Side-chain swaps in a nanobody designed against profilin

The starting design is a nanobody that sits against the strands and neighbouring helices of a fungal profilin, an actin-binding protein, making contact mainly through CDR3. All structures and binding changes described here are computational predictions, none confirmed by measurement.

Target sequence: MALQPNEIGEIVQGFDNPAGLQSNGLHIQGQKFMLLRADDRSIYGRHDAEGVICVRTKQTVLIAHYPPTVQAGEATKIVEQLADYLIGVQY

Starting nanobody: QVQLVETGGGLVQPGGSLRLSCAASGFTFSSADMGWARQVPGKGLEWVSYIRDDGNIYYQDSVKGRFTISRDNAKSTVYLQMNSLKPEDTAVYYCATIQFDRRTYELEESWGQGTQVTVSS

The two are predicted to dock like this:
Amino acid sequence: MALQPNEIGEIVQGFDNPAGLQSNGLHIQGQKFMLLRADDRSIYGRHDAEGVICVRTKQTVLIAHYPPTVQAGEATKIVEQLADYLIGVQY
Amino acid sequence: QVQLVETGGGLVQPGGSLRLSCAASGFTFSSADMGWARQVPGKGLEWVSYIRDDGNIYYQDSVKGRFTISRDNAKSTVYLQMNSLKPEDTAVYYCATIQFDRRTYELEESWGQGTQVTVSS
Repeated sequence: MALQPNEIGEIVQGFDNPAGLQSNGLHIQGQKFMLLRADDRSIYGRHDAEGVICVRTKQTVLIAHYPPTVQAGEATKIVEQLADYLIGVQY
Repeated sequence: QVQLVETGGGLVQPGGSLRLSCAASGFTFSSADMGWARQVPGKGLEWVSYIRDDGNIYYQDSVKGRFTISRDNAKSTVYLQMNSLKPEDTAVYYCATIQFDRRTYELEESWGQGTQVTVSS
């Protein structure tokens, strides 16, 4: 998945200050995604039946895009649980 | 048990207005996010508008300025006021709720049965 630099910036800033995402929307590869949730750890976006899950750990940001054939809840659980593992090993 | 019941659909001429209502039950409405999506003939399902429990609102670009989402927590009801309707707004409109539990990472979507909106001269 190839993100534009401004799209990466929106995501990274959104963890600490979600106001920009709330005002302008979340953009992934030029496509606007509806913002479902945004807080200091997690940003979820939705476009039609596809979505994006962004989760910040101690040293990294996980960004996952799921296609319409994957259930949003399943994708969300997998990414959040991976983030828990990474945080638990200080990564 | 989550139930979402849409009303207010119908046939309207271009430029007209309709107000959709969605009566919700089976969950704590005031802490839930609510939205409207539509199934346009020949296209997939697309989100139209979304209102979070904190009052944050999303509109699809094609309806911004014409549609207004609102909620009445006392009546457990979400509304979609649709003004300046166009033939391309013809669709089955669905009410939906998305609930997320950070403790379990459960994200659940629940959908209504839909109401037909037809914009035709």

Numbering is sequential along each chain, rather than by an antibody scheme. The binder's I98, F100 and L107 rest on a patch formed by target L36, Y44 and T76, its Y105 lies along a helix, and its framework W47 covers target M34. Salt bridges join binder D33, E106 and E109 to target R37, K77 and R46, respectively. Each mutant is made from the running best and compared with it.

Y58R+L107H is predicted to weaken binding. In CDR2, Y58 has no stable contact to lose, whereas L107 touches target Y44 and T76. A polar histidine may suit that patch poorly, but the mutant cannot be placed reliably and the swaps cannot be judged separately.

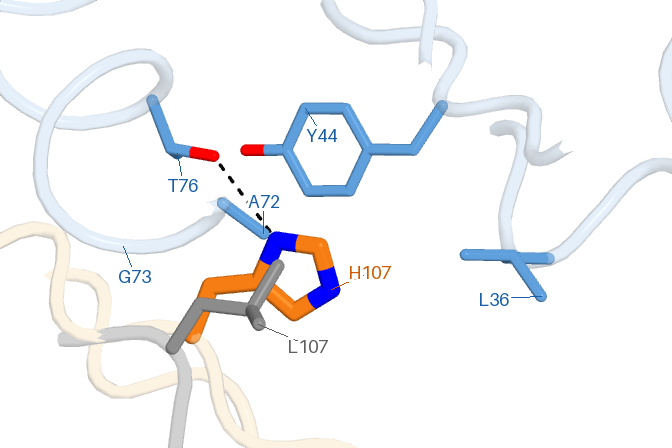
L107H beside target L36, Y44, A72, G73 and T76, with the old side chain gray, the new one orange and target residues blue. Throughout, dashed lines are the polar contacts of just the one model drawn; a bond that most other predictions lack is treated as absent in the text.

R102Y is predicted to weaken binding greatly. This CDR3 arginine forms salt bridges with target D39 and E80 and a hydrogen bond to S42, despite the like charge of R41 nearby. No dependable pose emerges with tyrosine, plausibly because a neutral ring cannot replace those charge pairs.

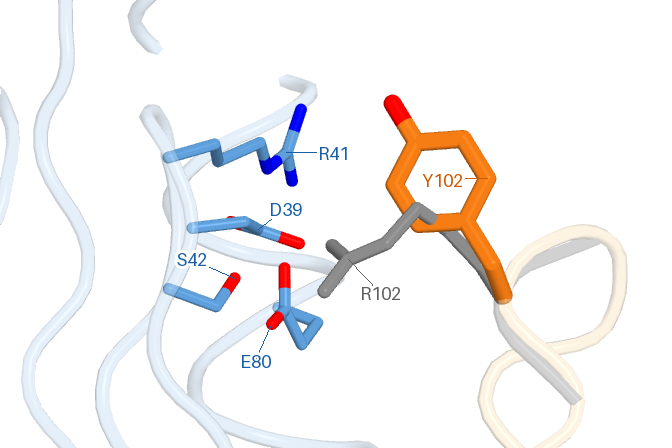
R102Y with target D39, R41, S42 and E80.

With L107P, predicted binding is much weaker, and the binder's placement is uncertain. Proline lacks leucine's reach toward target Y44 and T76, and its constrained backbone may also distort CDR3.

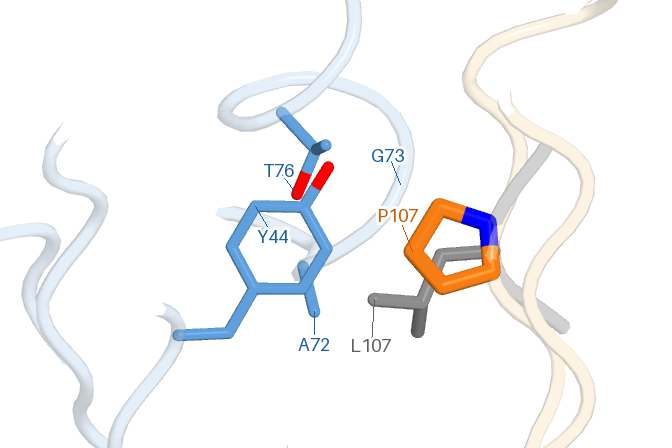
L107P with target Y44, A72, G73 and T76.

L107A is expected to weaken binding. The pose is again unresolved, but a lone methyl group probably leaves empty much of the space that leucine fills against target Y44 and T76.

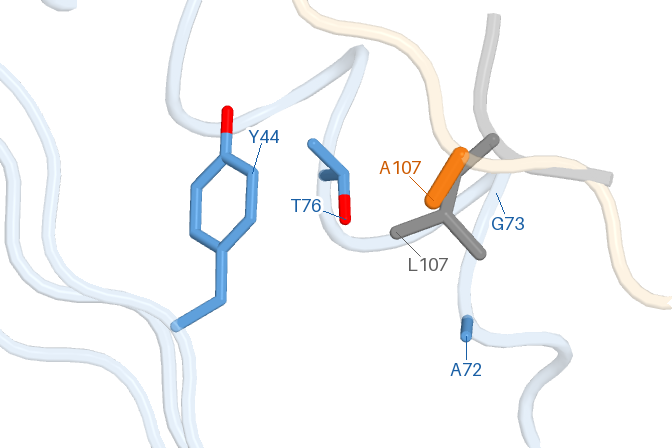
L107A with target Y44, A72, G73 and T76.

L107Y leaves predicted binding essentially unchanged. Tyrosine keeps leucine's contacts and extends to target A72 and G73, while binder F100 reaches T76 and E80. The site apparently accommodates a large ring without rewarding it, and the starting design remains the running best.

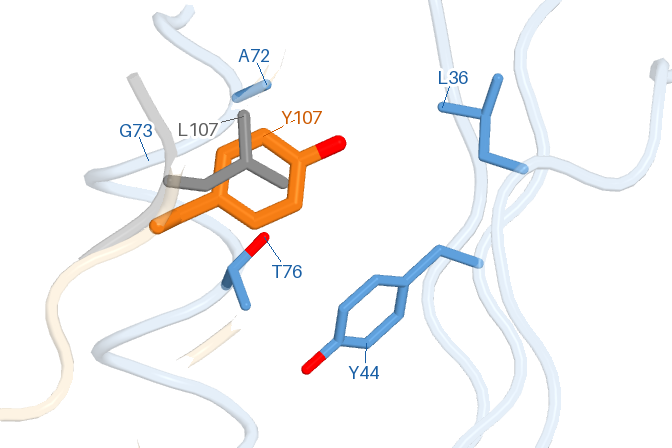
L107Y with target L36, Y44, A72, G73 and T76.

R52F+F100Y is predicted to strengthen binding greatly. In CDR2, R52 only grazes target Q22, R37 and A38, whereas phenylalanine settles against Q22 and L35, and binder D54 and N56 gain hydrogen bonds to Q22. In CDR3, Y100 keeps the contact with target Y44, adds R37, and hydrogen-bonds to Y44 and E80. Both swaps offer plausible gains, which this mutant cannot apportion. It becomes the running best.

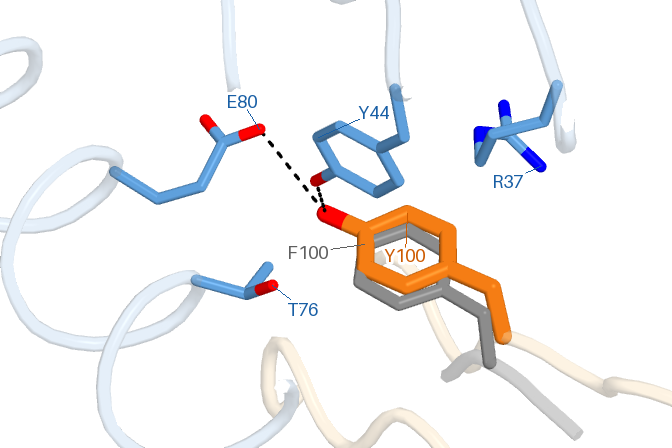
F100Y with target R37, Y44, T76 and E80.

F52R+I98T is predicted to weaken binding severely. The restored arginine merely brushes the surface that phenylalanine covered, and the hydrogen bonds from binder D54 and N56 to target Q22 disappear. The smaller, more polar T98 loses hold of target L36. A regained salt bridge between binder D33 and target R37 apparently cannot compensate.

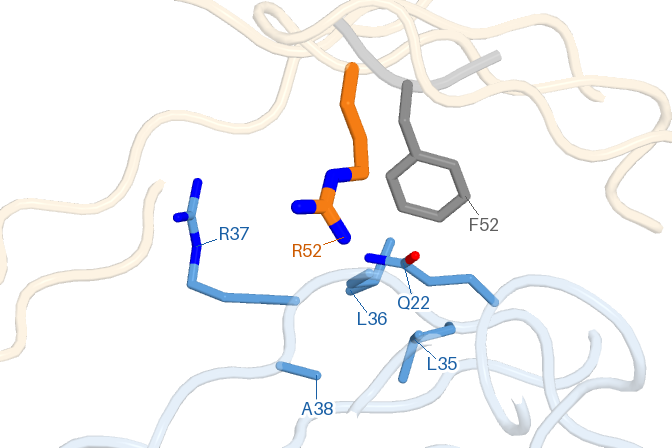
F52R with target Q22, L35, L36, R37 and A38.

F52N causes a large fall in predicted binding. Asparagine gives up target Q22 and L35 and scarcely reaches L36. The neighbouring hydrogen bonds to Q22 vanish again, although binder D33 and D53 pair with target R37. This single swap suggests that the phenyl ring both supplies packing and holds CDR2 in register.

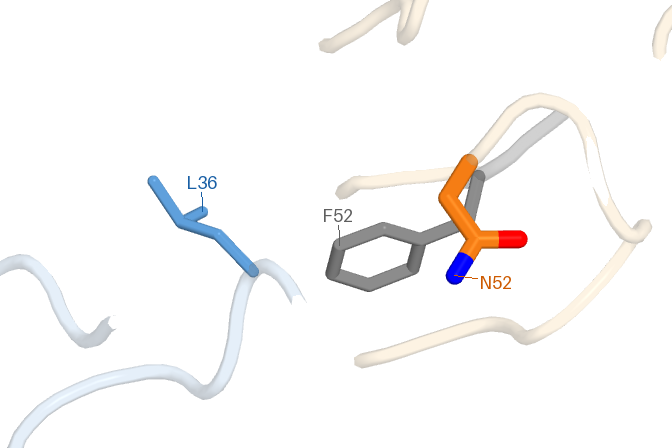
F52N with target L36, the old binder laid onto the new pose.

Y105H is predicted to strengthen binding. Like tyrosine, this CDR3 histidine lies on target K77, E80, Q81 and D84 and hydrogen-bonds to D84, so its own contacts do not explain the gain. The smaller ring may let the binder settle differently: its Y50, I98 and Y100 newly touch target L36, R37 and T76, respectively, though Y100 loses its hydrogen bond to Y44. H105 is carried forward.

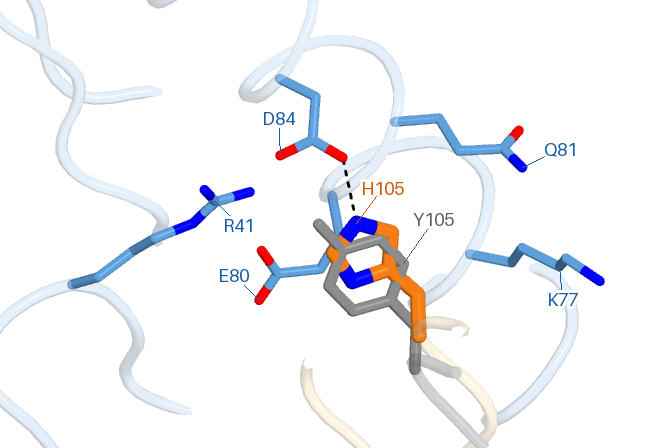
Y105H with target R41, K77, E80, Q81 and D84.

D54N is expected to strengthen binding. In the running best, this CDR2 aspartate now has only marginal contact with target Q22. Asparagine forms a hydrogen bond there, and binder Y58 gains contact with target N24. A neutral amide can both donate and accept hydrogen bonds, which may suit a glutamine partner better. The swap is kept.

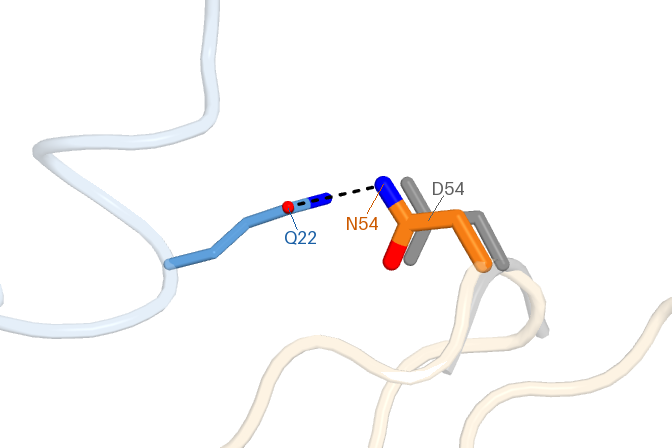
D54N with target Q22.

For L107M, the prediction is weaker binding. Methionine touches the same target residues as leucine, now Y44, A72 and T76, while binder I98 loses contact with target R37. The greater flexibility of methionine may carry a cost, though the contacts say little about the cause.

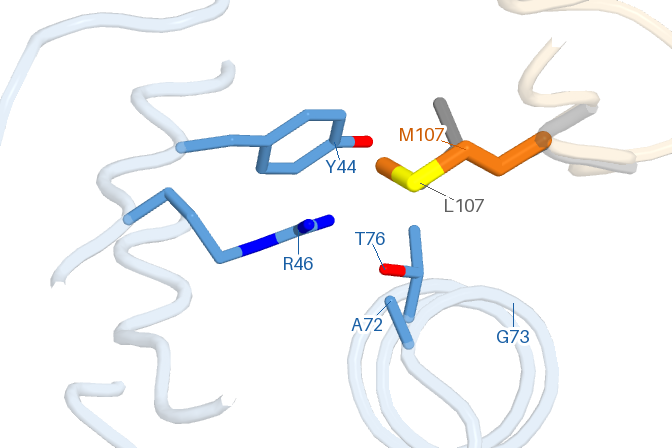
L107M with target Y44, R46, A72, G73 and T76.

I98H+L107M is predicted to strengthen binding. H98 keeps target L36 but releases R37, and M107 keeps A72 and T76 but releases Y44. Binder Y100 and H105 also shed contacts, while framework L45 and W47 meet the target loop at D48, with W47 hydrogen-bonding to its backbone. Since L107M alone is unfavorable, H98 appears to matter, by itself or together with methionine, perhaps by bringing the framework closer. Both swaps enter the running best.

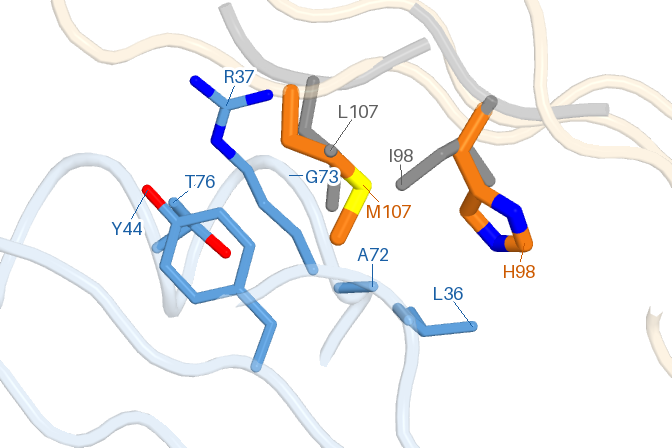
I98H+L107M with target L36, R37, Y44, A72, G73 and T76.

Y58E+Y100F is predicted to weaken binding sharply. Y58 by now spans target N24, K32 and M34. Glutamate keeps M34 and hydrogen-bonds to the backbone of L35, but leaves N24 and K32. F100 retains tyrosine's packing against target R37 and Y44. The contacts change more at position 58, although the missing hydroxyl at 100 may also contribute.

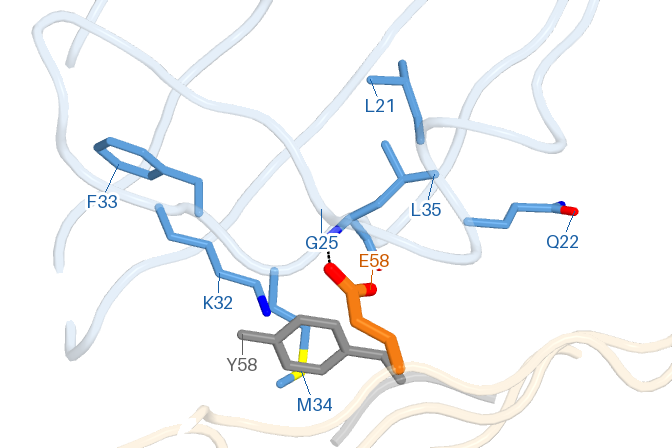
Y58E with target L21, Q22, G25, K32, F33, M34 and L35.

Y58V is expected to weaken binding considerably. Valine touches target Q22 and M34 but loses N24 and K32. Binder Y50 also lets go of target M34, and F52 and N54 of Q22. A short hydrophobic side chain seems unable to support CDR2 as the broad ring does.

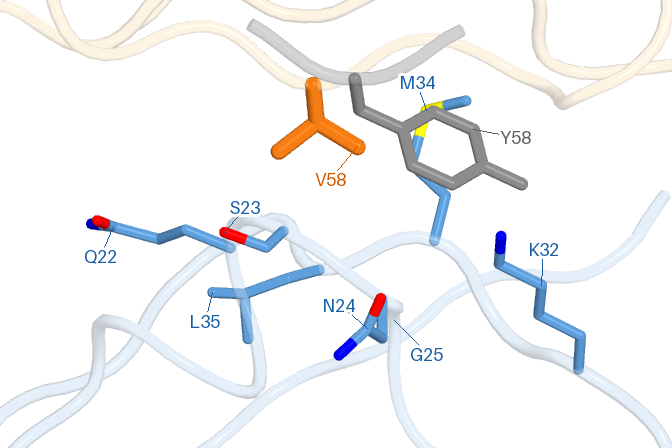
Y58V with target Q22, S23, N24, G25, K32, M34 and L35.

With H98R, a large loss of binding is predicted. Arginine still touches target L36, but binder L45 loses target D48, and W47 loses both R46 and its hydrogen bond to the D48 backbone. A long cation may fit poorly near the target's R37 and R46, displacing the framework.

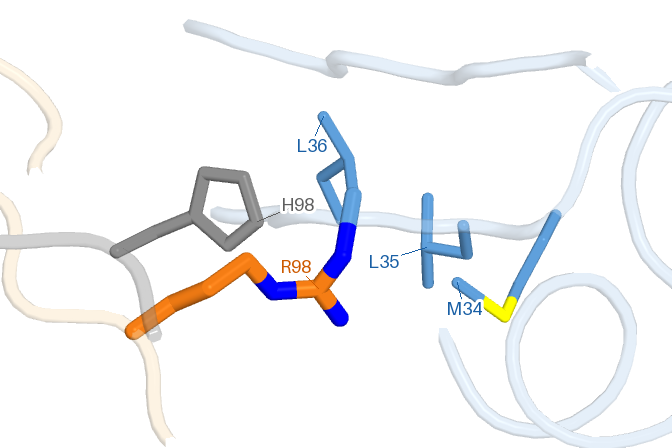
H98R with target M34, L35 and L36.

Y58K is predicted to weaken binding markedly. Lysine trades tyrosine's packing on target N24, K32 and M34 for a hydrogen bond to the Q22 backbone, and binder F52 slips from Q22 and L35 toward L36. Repulsion from target K32 could contribute, but the results with valine and glutamate point to loss of the ring as the common cause.

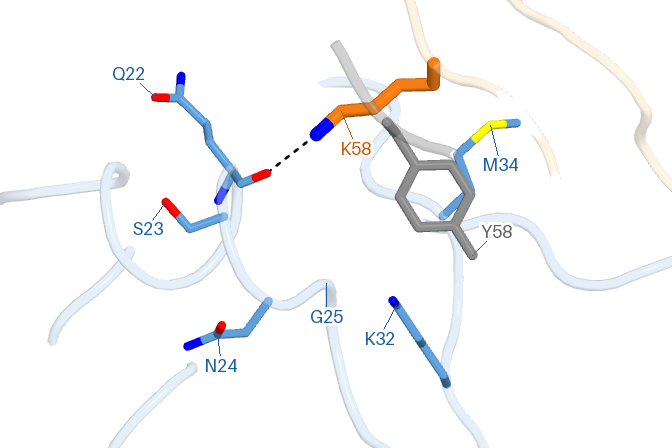
Y58K with target Q22, S23, N24, G25, K32 and M34.

The best design overall carries R52F+D54N+I98H+F100Y+Y105H+L107M. Its interface is modelled with confidence, and its predicted binding is far stronger than that of the starting design.

Final nanobody: QVQLVETGGGLVQPGGSLRLSCAASGFTFSSADMGWARQVPGKGLEWVSYIFDNGNIYYQDSVKGRFTISRDNAKSTVYLQMNSLKPEDTAVYYCATHQYDRRTHEMEESWGQGTQVTVSS

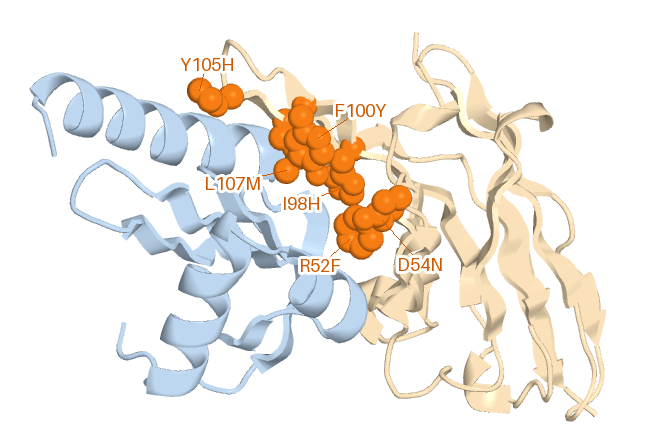
The final complex, with the target pale blue, the binder pale orange and side chains that differ from the start as orange spheres.

Against this target, the predictions favor aromatic coverage of the strands and adjoining helix, with F52 on target Q22 and L35, Y58 across N24, K32 and M34, and Y100 on R37 and Y44. Neutral amides at binder positions 54 and 56 suit target Q22. Histidine is favored at 105, and at 98 when paired with M107, a combination that accompanies framework contact with target D48. Position 107 appears to need a bulky, largely nonpolar side chain near target T76, the preferred one depending on its neighbours. Binder E106 and E109 retain their salt bridges to target K77 and R46, and R102 matters in the starting design, although it is not among the final contacts.

The predictions disfavor small or charged replacements for the rings at 52 and 58, arginine at 98, tyrosine at 102, and alanine or proline at 107. They also argue against trading well-fitted packing for an added salt bridge or hydrogen bond, since several mutants gain such bonds while losing predicted binding.